Editing a minibinder against a bacterial nucleotidyltransferase domain-containing protein

The surface covered by the starting binder lay in the target's C-terminal part, running from a helix through a short loop and strand onto further helices. It mixed aromatic side chains, charged groups and exposed backbone.

Target sequence: MNIQEITDKLFPVLHGLKEMQIAYLFGSHATGEARKTSDIDIAIVAPELTLDGYMKLWAKVTKAVGTEKIDLVTMGDKPASFRYEVVKEGNVIYCKDDALLNDFEMKTWQEYMDFKHIRAIYRRNFYEGLRHGI

Starting binder, 93 residues: QSEPRLSDERFERLARLYAENAGVSVEEARRILRRLARGPNATGVLLLVIGAAARAAGKHKFTPEQRNRLRRIAFADELTDADFEEFVRLIRQ

Folding the sequences together gives this model.
């Protein structure tokens, strides 16, 4: 199953969960090195998701892709090195809002590389761009 | 200017691309991008900022594949000529 097929199968599940902000496909399926026996590695940003919501999401994800060989991890409790690797090497298969995605990835990059001054400049220019958009 | 891996020609093209999407003059875009280019991985930061401006302007609706392609170009360790041209093409679509 390729990236686009996984993305298409999972979109209704991910979109239907209000707590879901971002989902990544990472690992061997994202790099094109997947074997038939490889797990499908999914990382999510859903900070308001409860344990019950996670278990229900797991069941819906496994049903949608047709396998229980799924590694479904949450990003919020991971070290910056793990989060940066997912951001760098993974594919976004769902995002609720492009602004949320940009903010999460810039924050992850900042925490990994410690570029606080660059983030402040980015946020100022982004908002100024919006004011001039029309 | 201070970035050894971004040619003056590529920088100028990125500045014009930013100006188009952020609605600012090319002179202002140059000033903004030079300020952003002072740290390590400056090229990646510039590409991320230009992509954000394009999305915020509401001019583009990137498919998931296009979004991921822009992200992979920005996060790459090296910026090839082919990837640079693809980035420009995607932002201008």
């Amino acid at each position: 199953m390729n990236i686009q097929e996984i993305t298409d199968k999972l979109f209704p599940v991910l979109h239907g969960l209000k707590e879901m902000q971002i989902a990544y496909l990472f690992g061997s399926h994202a790099t094109g090195e997947a074997r038939k026996t490889s797990d499908i590695d999914i990382a999510i940003v859903a900070p308001e998701l409860t344990l019950d919501g996670y278990m229900k999401l797991w069941a819906k994800v496994t049903k949608a892709v047709g396998t229980e060989k799924i590694d479904l991890v949450t990003m919020g409790d991971k070290p910056a090195s793990f989060r940066y690797e997912v951001v760098k090497e993974g594919n976004v298969i769902y995002c609720k809002d492009d602004a949320l995605l940009n903010d999460f990835e810039m924050k992850t990059w900042q925490e990994y590389m410690d570029f606080k001054h660059i983030r402040a400049i980015y946020r100022r220019n982004f908002y100024e761009g919006l004011r001039h958009g029309i | 200017q201070s970035e050894p891996r971004l040619s003056d020609e590529r920088f100028e093209r990125l500045a014009r691309l930013y100006a188009e999407n952020a609605g600012v003059s090319v002179e202002e875009a140059r000033r903004i991008l030079r300020r952003l280019a002072r740290g390590p991985n400056a090229t990646g930061v510039l590409l991320l900022v230009i992509g954000a401006a394009a999305r915020a302007a509401g001019k583009h609706k990137f498919t998931p594949e296009q979004r991921n392609r822009l992200r992979r170009i920005a996060f790459a360790d090296e910026l090839t000529d082919a990837d640079f041209e693809e980035f420009v093409r995607l932002i201008r679509q």

All structures here, and every gain, loss or tie, were computed rather than measured. Each round edited the parent, the best binder so far.

Round 1 introduced p.Tyr18Lys + p.Ile32Trp + p.Ala52Met + p.Arg71Ile, and predicted binding weakened. The parent's Arg71, on helix 4, had hydrogen-bonded to the backbone of target Val87 and Gly90 and formed a salt bridge with Glu105. Isoleucine can do neither, though the bulkier residues at 32 and 52 may also have hurt. The variant could not be placed reliably.

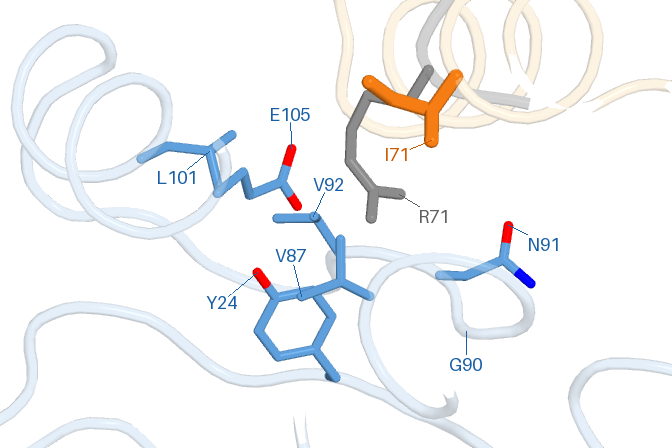
p.Arg71Ile overlaid on the parent's pose near target Val87, Gly90 and Glu105, with the old side chain gray, the new one orange and target residues blue. In every panel, a dashed line is a polar contact in that particular model; the text goes by what most predictions agree on, which may be fewer bonds.

With p.Ala22Gly + p.Gly39Ala + p.Asn68Glu + p.Arg71Lys in round 2, the binder was expected to bind much less strongly. Its position became uncertain. Lysine kept the charge at 71 but lacked arginine's broad hydrogen-bonding head, while glutamate could not donate a hydrogen bond to target Val92's backbone as Asn68 might have.

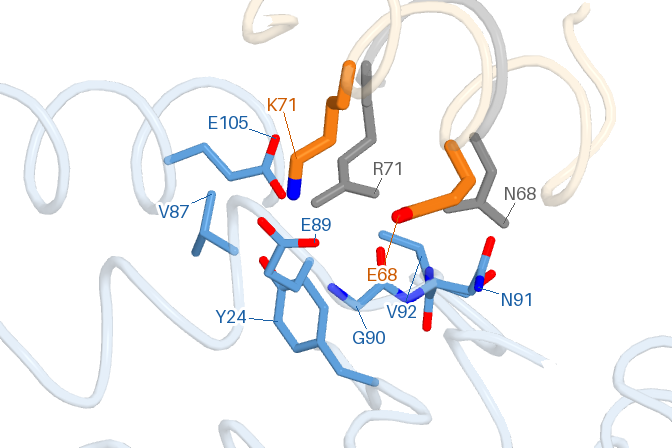
p.Asn68Glu + p.Arg71Lys overlaid on the parent's pose near target Asn91, Val92 and Glu105.

In round 3, the predicted effect of p.Tyr18His + p.Ala22Val + p.Arg55Leu + p.Ala56Gln was negative. On binder helix 3, Arg55 had hydrogen-bonded to target Asn102, and Ala56 had rested against Phe126 and Leu130. Removing a donor and putting a larger polar group against hydrophobic residues were plausible costs, but no dependable model emerged.

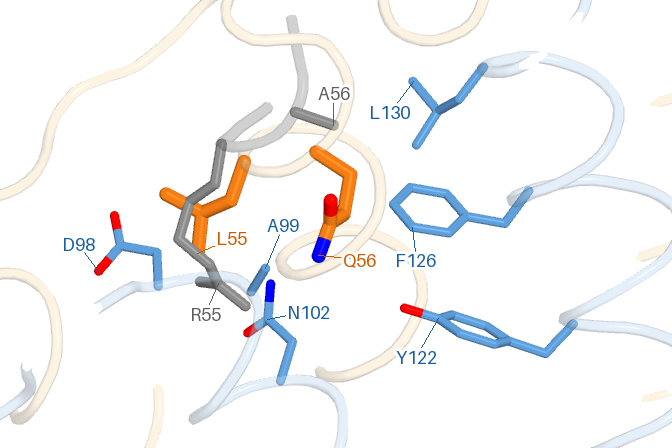
p.Arg55Leu + p.Ala56Gln near target Asp98, Asn102, Phe126 and Leu130.

Round 4 made p.Arg67Gln + p.Arg71Gln, and the modelled binder engaged the target far less readily. These arginines had paired with target Asp98 and Glu105, respectively. The arrangement became unclear, suggesting that neutral polar groups could not replace both salt bridges.

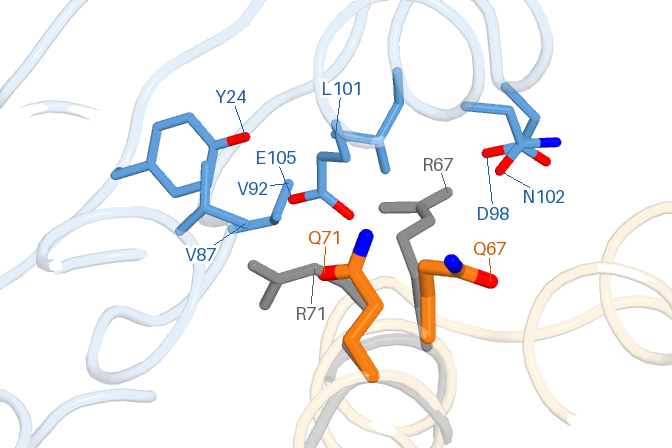
p.Arg67Gln + p.Arg71Gln overlaid on the parent's pose near target Asp98 and Glu105.

When p.Arg72Lys + p.Phe75Tyr went in for round 5, predicted binding improved. Binder Lys72 kept arginine's hydrogen bond to the backbone of target Glu89. The ring at 75 stayed against target Val87 and Lys88, traded Tyr84 for Trp109 and now hydrogen-bonded to Glu105. That bond may have helped, though neither edit was tested alone. This became the parent.

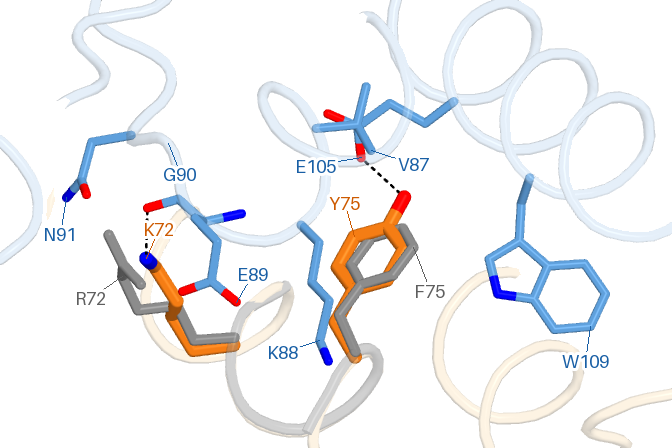
p.Arg72Lys + p.Phe75Tyr near target Lys88, Glu89, Glu105 and Trp109.

Carrying p.Leu48Thr + p.Arg55Met + p.Asn68Tyr + p.Asp77Gln, the round 6 binder was predicted to bind far less strongly. No trustworthy complex resulted. The edits removed the charges pairing binder Arg55 with target Asp98 and binder Asp77 with target Lys88, and set a bulky ring where Asn68 had met the target's strand.

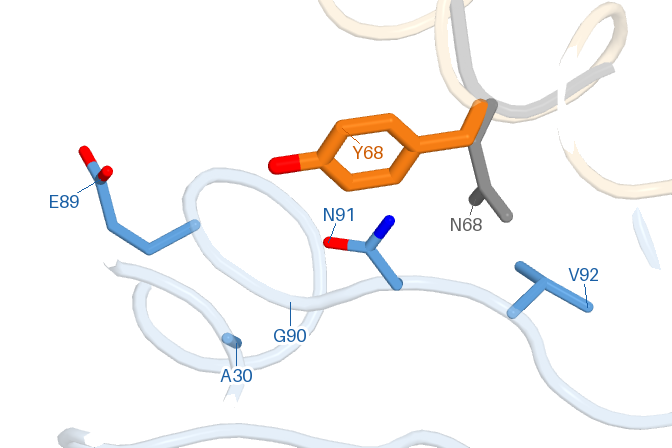
p.Asn68Tyr overlaid on the parent's pose near target Gly90, Asn91 and Val92.

The computed effect of p.Asn68Gln + p.Arg71Lys in round 7 was strongly negative. Both edits were conservative, yet the binder had no clear placement. Its contacts with the backbone of target Val87, Gly90 and Val92 apparently depended on side-chain shape and reach as well as chemical class.

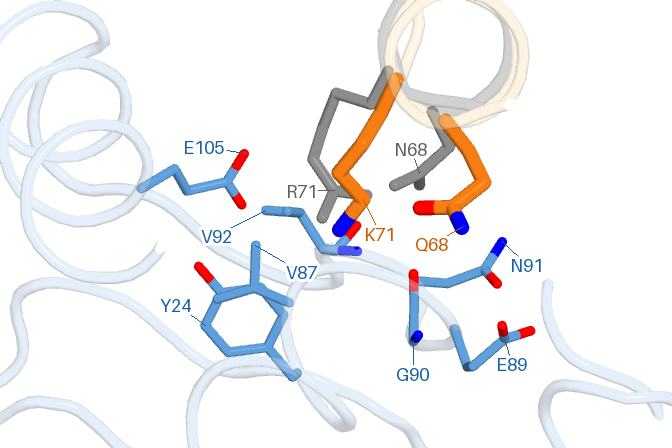
p.Asn68Gln + p.Arg71Lys overlaid on the parent's pose near target Val87, Gly90, Val92 and Glu105.

After p.Asn68Thr + p.Tyr75Asp in round 8, the binder was expected to bind much less readily. Aspartate replaced the ring covering target Val87, Lys88 and Trp109 with a negative charge near Glu105, and threonine shortened the binder's reach toward Val92. Either could explain why the model failed to settle.

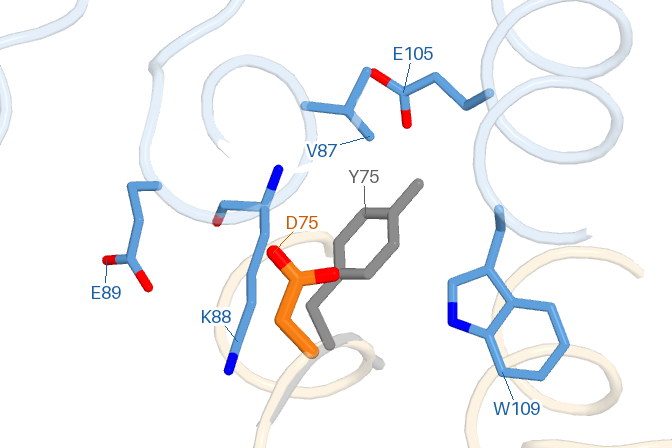
p.Tyr75Asp overlaid on the parent's pose near target Val87, Glu105 and Trp109.

Round 9 introduced p.Leu36Phe + p.Lys59Glu + p.Asn68Gln, and predicted binding improved greatly. The binder shifted on the target. Positions 36 and 59 had lacked stable contacts; now Phe36, on helix 2, lay against target Met106 and Gln110, while Glu59, in a loop, touched Asp97 and made a backbone-to-backbone hydrogen bond with Asp98. Gln68 left target Val92 to bond with Asn91 and Gly90's backbone.

Binder helix 3 was reseated too, with Thr43 meeting target Trp109 and Leu47 meeting Met106 and Asn102. The gain may have belonged to this whole rearrangement, and it pointed to Lys71 as the likelier problem in round 7. This variant became the parent.

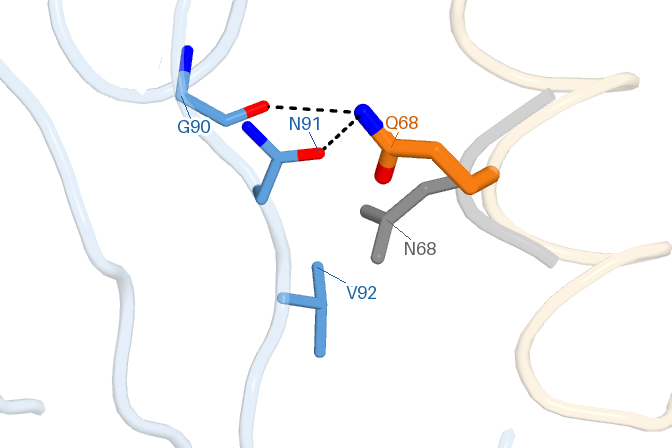
p.Asn68Gln near target Gly90, Asn91 and Val92.

Edited by p.Gln68His + p.Arg71Leu + p.Lys72Arg in round 10, the binder was predicted to bind much less strongly. Leu71 still touched target Glu105 but lost the salt bridge, the Val92 packing and the bond to Val87's backbone. His68 kept target Asn91 but let go of Gly90, and Arg72 found no stable partner. Packing alone seemed a poor substitute for the polar network.

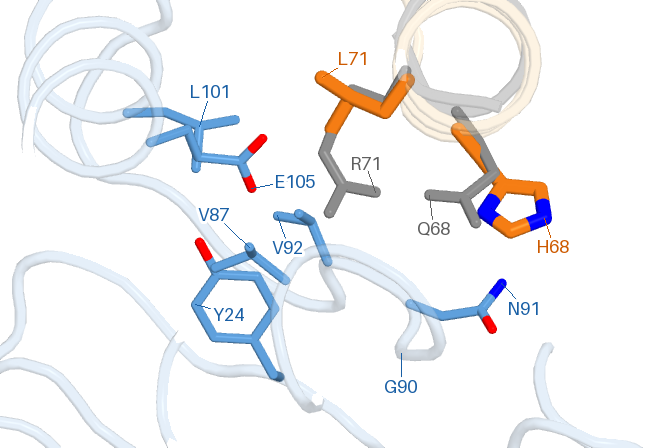
p.Gln68His + p.Arg71Leu near target Val87, Gly90, Asn91 and Glu105.

In round 11, p.Phe36Trp + p.His60Phe + p.Lys61Arg + p.Tyr75Phe had a positive predicted effect. Binder Phe60 lay against target Lys96 and Asp97, where histidine had only grazed the surface, and Arg61 kept a backbone hydrogen bond to Asp98. Trp36 exchanged packing for a backbone bond to target Gln110, and binder Arg38 gained contacts with Gln110 and Met113. Phe75 kept the ring's packing without bonding to target Glu105, so the hydroxyl appeared dispensable. These edits were carried forward together.

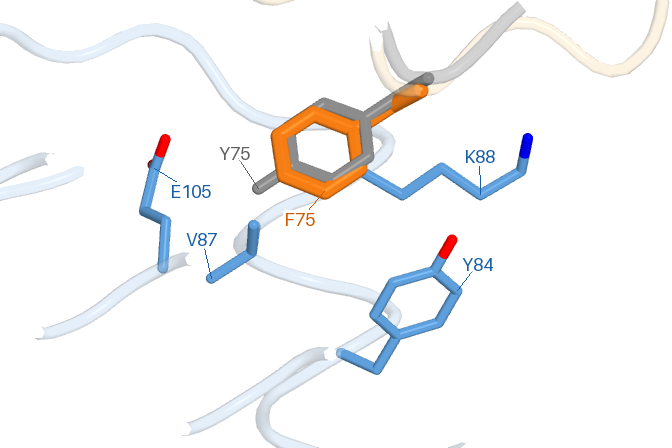
p.Tyr75Phe near target Tyr84, Val87, Lys88 and Glu105.

With p.Trp36Val + p.Phe60Gln in round 12, the modelled binder bound about as before, and the parent was kept. Val36 preserved the bond to target Gln110, as a backbone contact could. Gln60 replaced ring packing with hydrogen bonds to the backbone of target Cys95 and Lys96, perhaps an even trade.

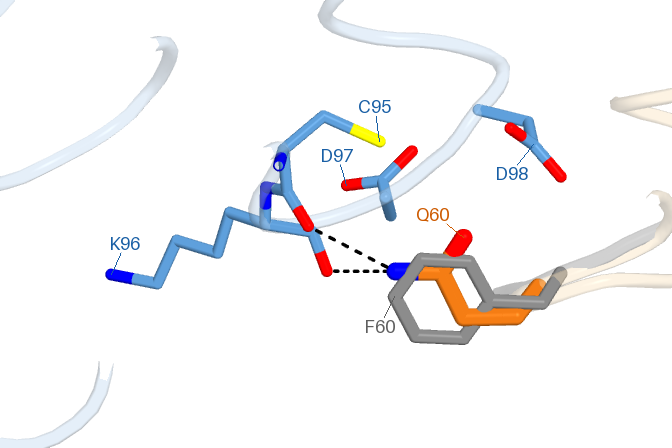
p.Phe60Gln near target Cys95, Lys96 and Asp97.

Introducing p.Trp36Gln + p.Lys72Arg in round 13 left predicted binding essentially unchanged, so the parent stayed. Binder position 36 again held target Gln110 through backbone. Lys72 had bonded to the backbone of target Lys88, Glu89 and Gly90, whereas arginine turned to Asn91. That tolerance made the edits at 68 and 71 the stronger suspects in round 10.

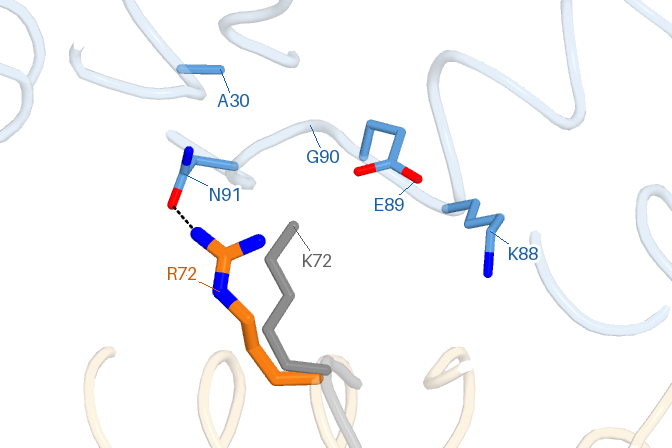
p.Lys72Arg near target Lys88, Glu89, Gly90 and Asn91.

The round 14 binder, with p.Arg38Met + p.Glu59Gln + p.Phe75Val + p.Asp77Asn, was expected to bind far less strongly. It could not be positioned with confidence. Salt bridges from binder Arg38 to target Asp114 and from binder Asp77 to target Lys88 became impossible, and valine was probably too small to cover Tyr84 and Val87 as Phe75 had.

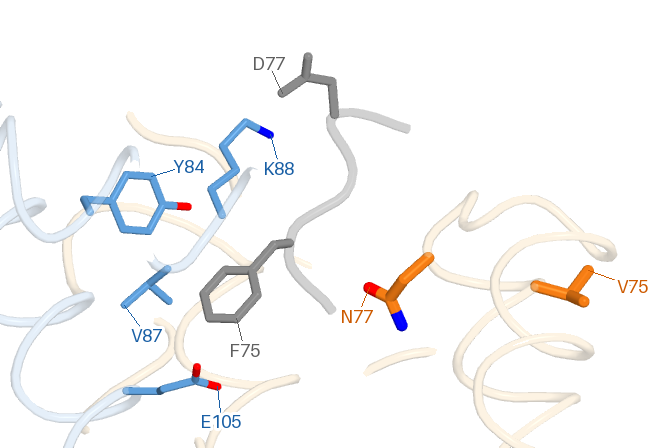
p.Phe75Val + p.Asp77Asn overlaid on the parent's pose near target Tyr84, Val87 and Lys88.

The computed effect of p.Trp36Ile + p.Leu47Val + p.Phe62Tyr + p.Asp77Glu in round 15 was neutral, leaving the parent in place. Val47 lost target Trp109 but kept Met106, which Ile36 now also touched. Binder Tyr62 retained its contacts with target Asp98, and Glu77 preserved the salt bridge to Lys88. Most of the essential chemistry had apparently survived.

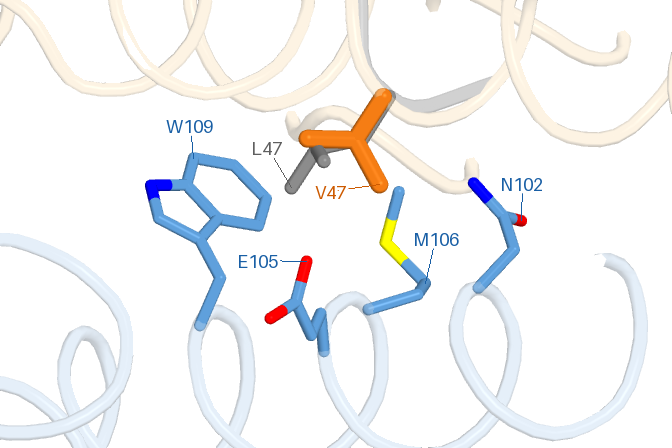
p.Leu47Val near target Asn102, Met106 and Trp109.

Round 16 made p.Arg55Val + p.Phe60Tyr, and the binder was predicted to bind much less readily. Arg55 had formed a salt bridge with target Asp103 in this pose; valine merely touched Asp98. Tyr60 swapped packing for a bond to target Cys95's backbone. Since glutamine had made a similar swap harmlessly, the lost charge seemed the likelier cause, although tyrosine's bulk could not be excluded.

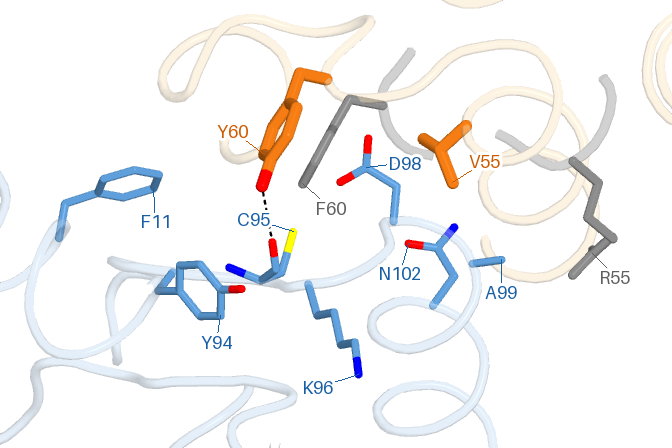
p.Arg55Val + p.Phe60Tyr near target Cys95, Lys96 and Asp98.

When p.Trp36His + p.Gly44Glu + p.Leu48Val + p.Arg71Met entered in round 17, predicted binding weakened sharply. Met71 touched target Glu105 without the salt bridge or the bond to Val87. Glu44 gained contacts with target Met106, Trp109 and Gln110, but binder His36 and Arg38 lost theirs there and Val48 drew back from Met106. Crowding by the new glutamate may have compounded the arginine's loss.

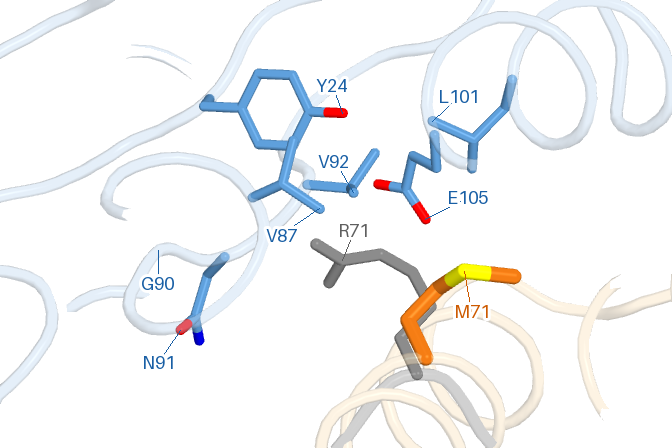
p.Arg71Met near target Val87, Val92 and Glu105.

The best design overall came from round 11. It differed from the start by p.Leu36Trp + p.Lys59Glu + p.His60Phe + p.Lys61Arg + p.Asn68Gln + p.Arg72Lys, and had a confidently modelled interface and far better predicted binding.

Final binder: QSEPRLSDERFERLARLYAENAGVSVEEARRILRRWARGPNATGVLLLVIGAAARAAGEFRFTPEQRQRLRKIAFADELTDADFEEFVRLIRQ

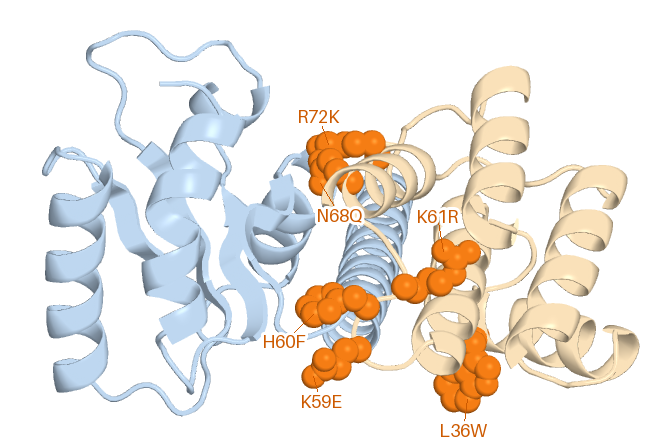
The final complex, with the target pale blue, the binder pale orange and side chains differing from the start as orange spheres.

For this target, the predictions favored arginine at binder position 71, joining target Glu105 to the backbone around Val87. Every variant lacking it fared worse, even with lysine, although it was never edited alone. They also favored an aromatic ring at binder 75 over target Val87 and Lys88, and complementary charges: binder Arg38, Arg55 and Arg67 facing target Asp114, Asp103 and Asp98, and an acid at binder 77 facing target Lys88.

The preferred pose placed binder Gln68 by target Gly90 and Asn91, aliphatic residues at binder 47 and 48 against target Met106, and the backbone of binder loop 59–62 along target Asp98. There was latitude at binder 36 (tryptophan, valine, glutamine or isoleucine), 60 (phenylalanine or glutamine) and 72 (lysine or arginine). The changes to avoid, judging from these grouped edits, were replacing Arg71, neutralizing the salt bridges and shrinking the ring at 75.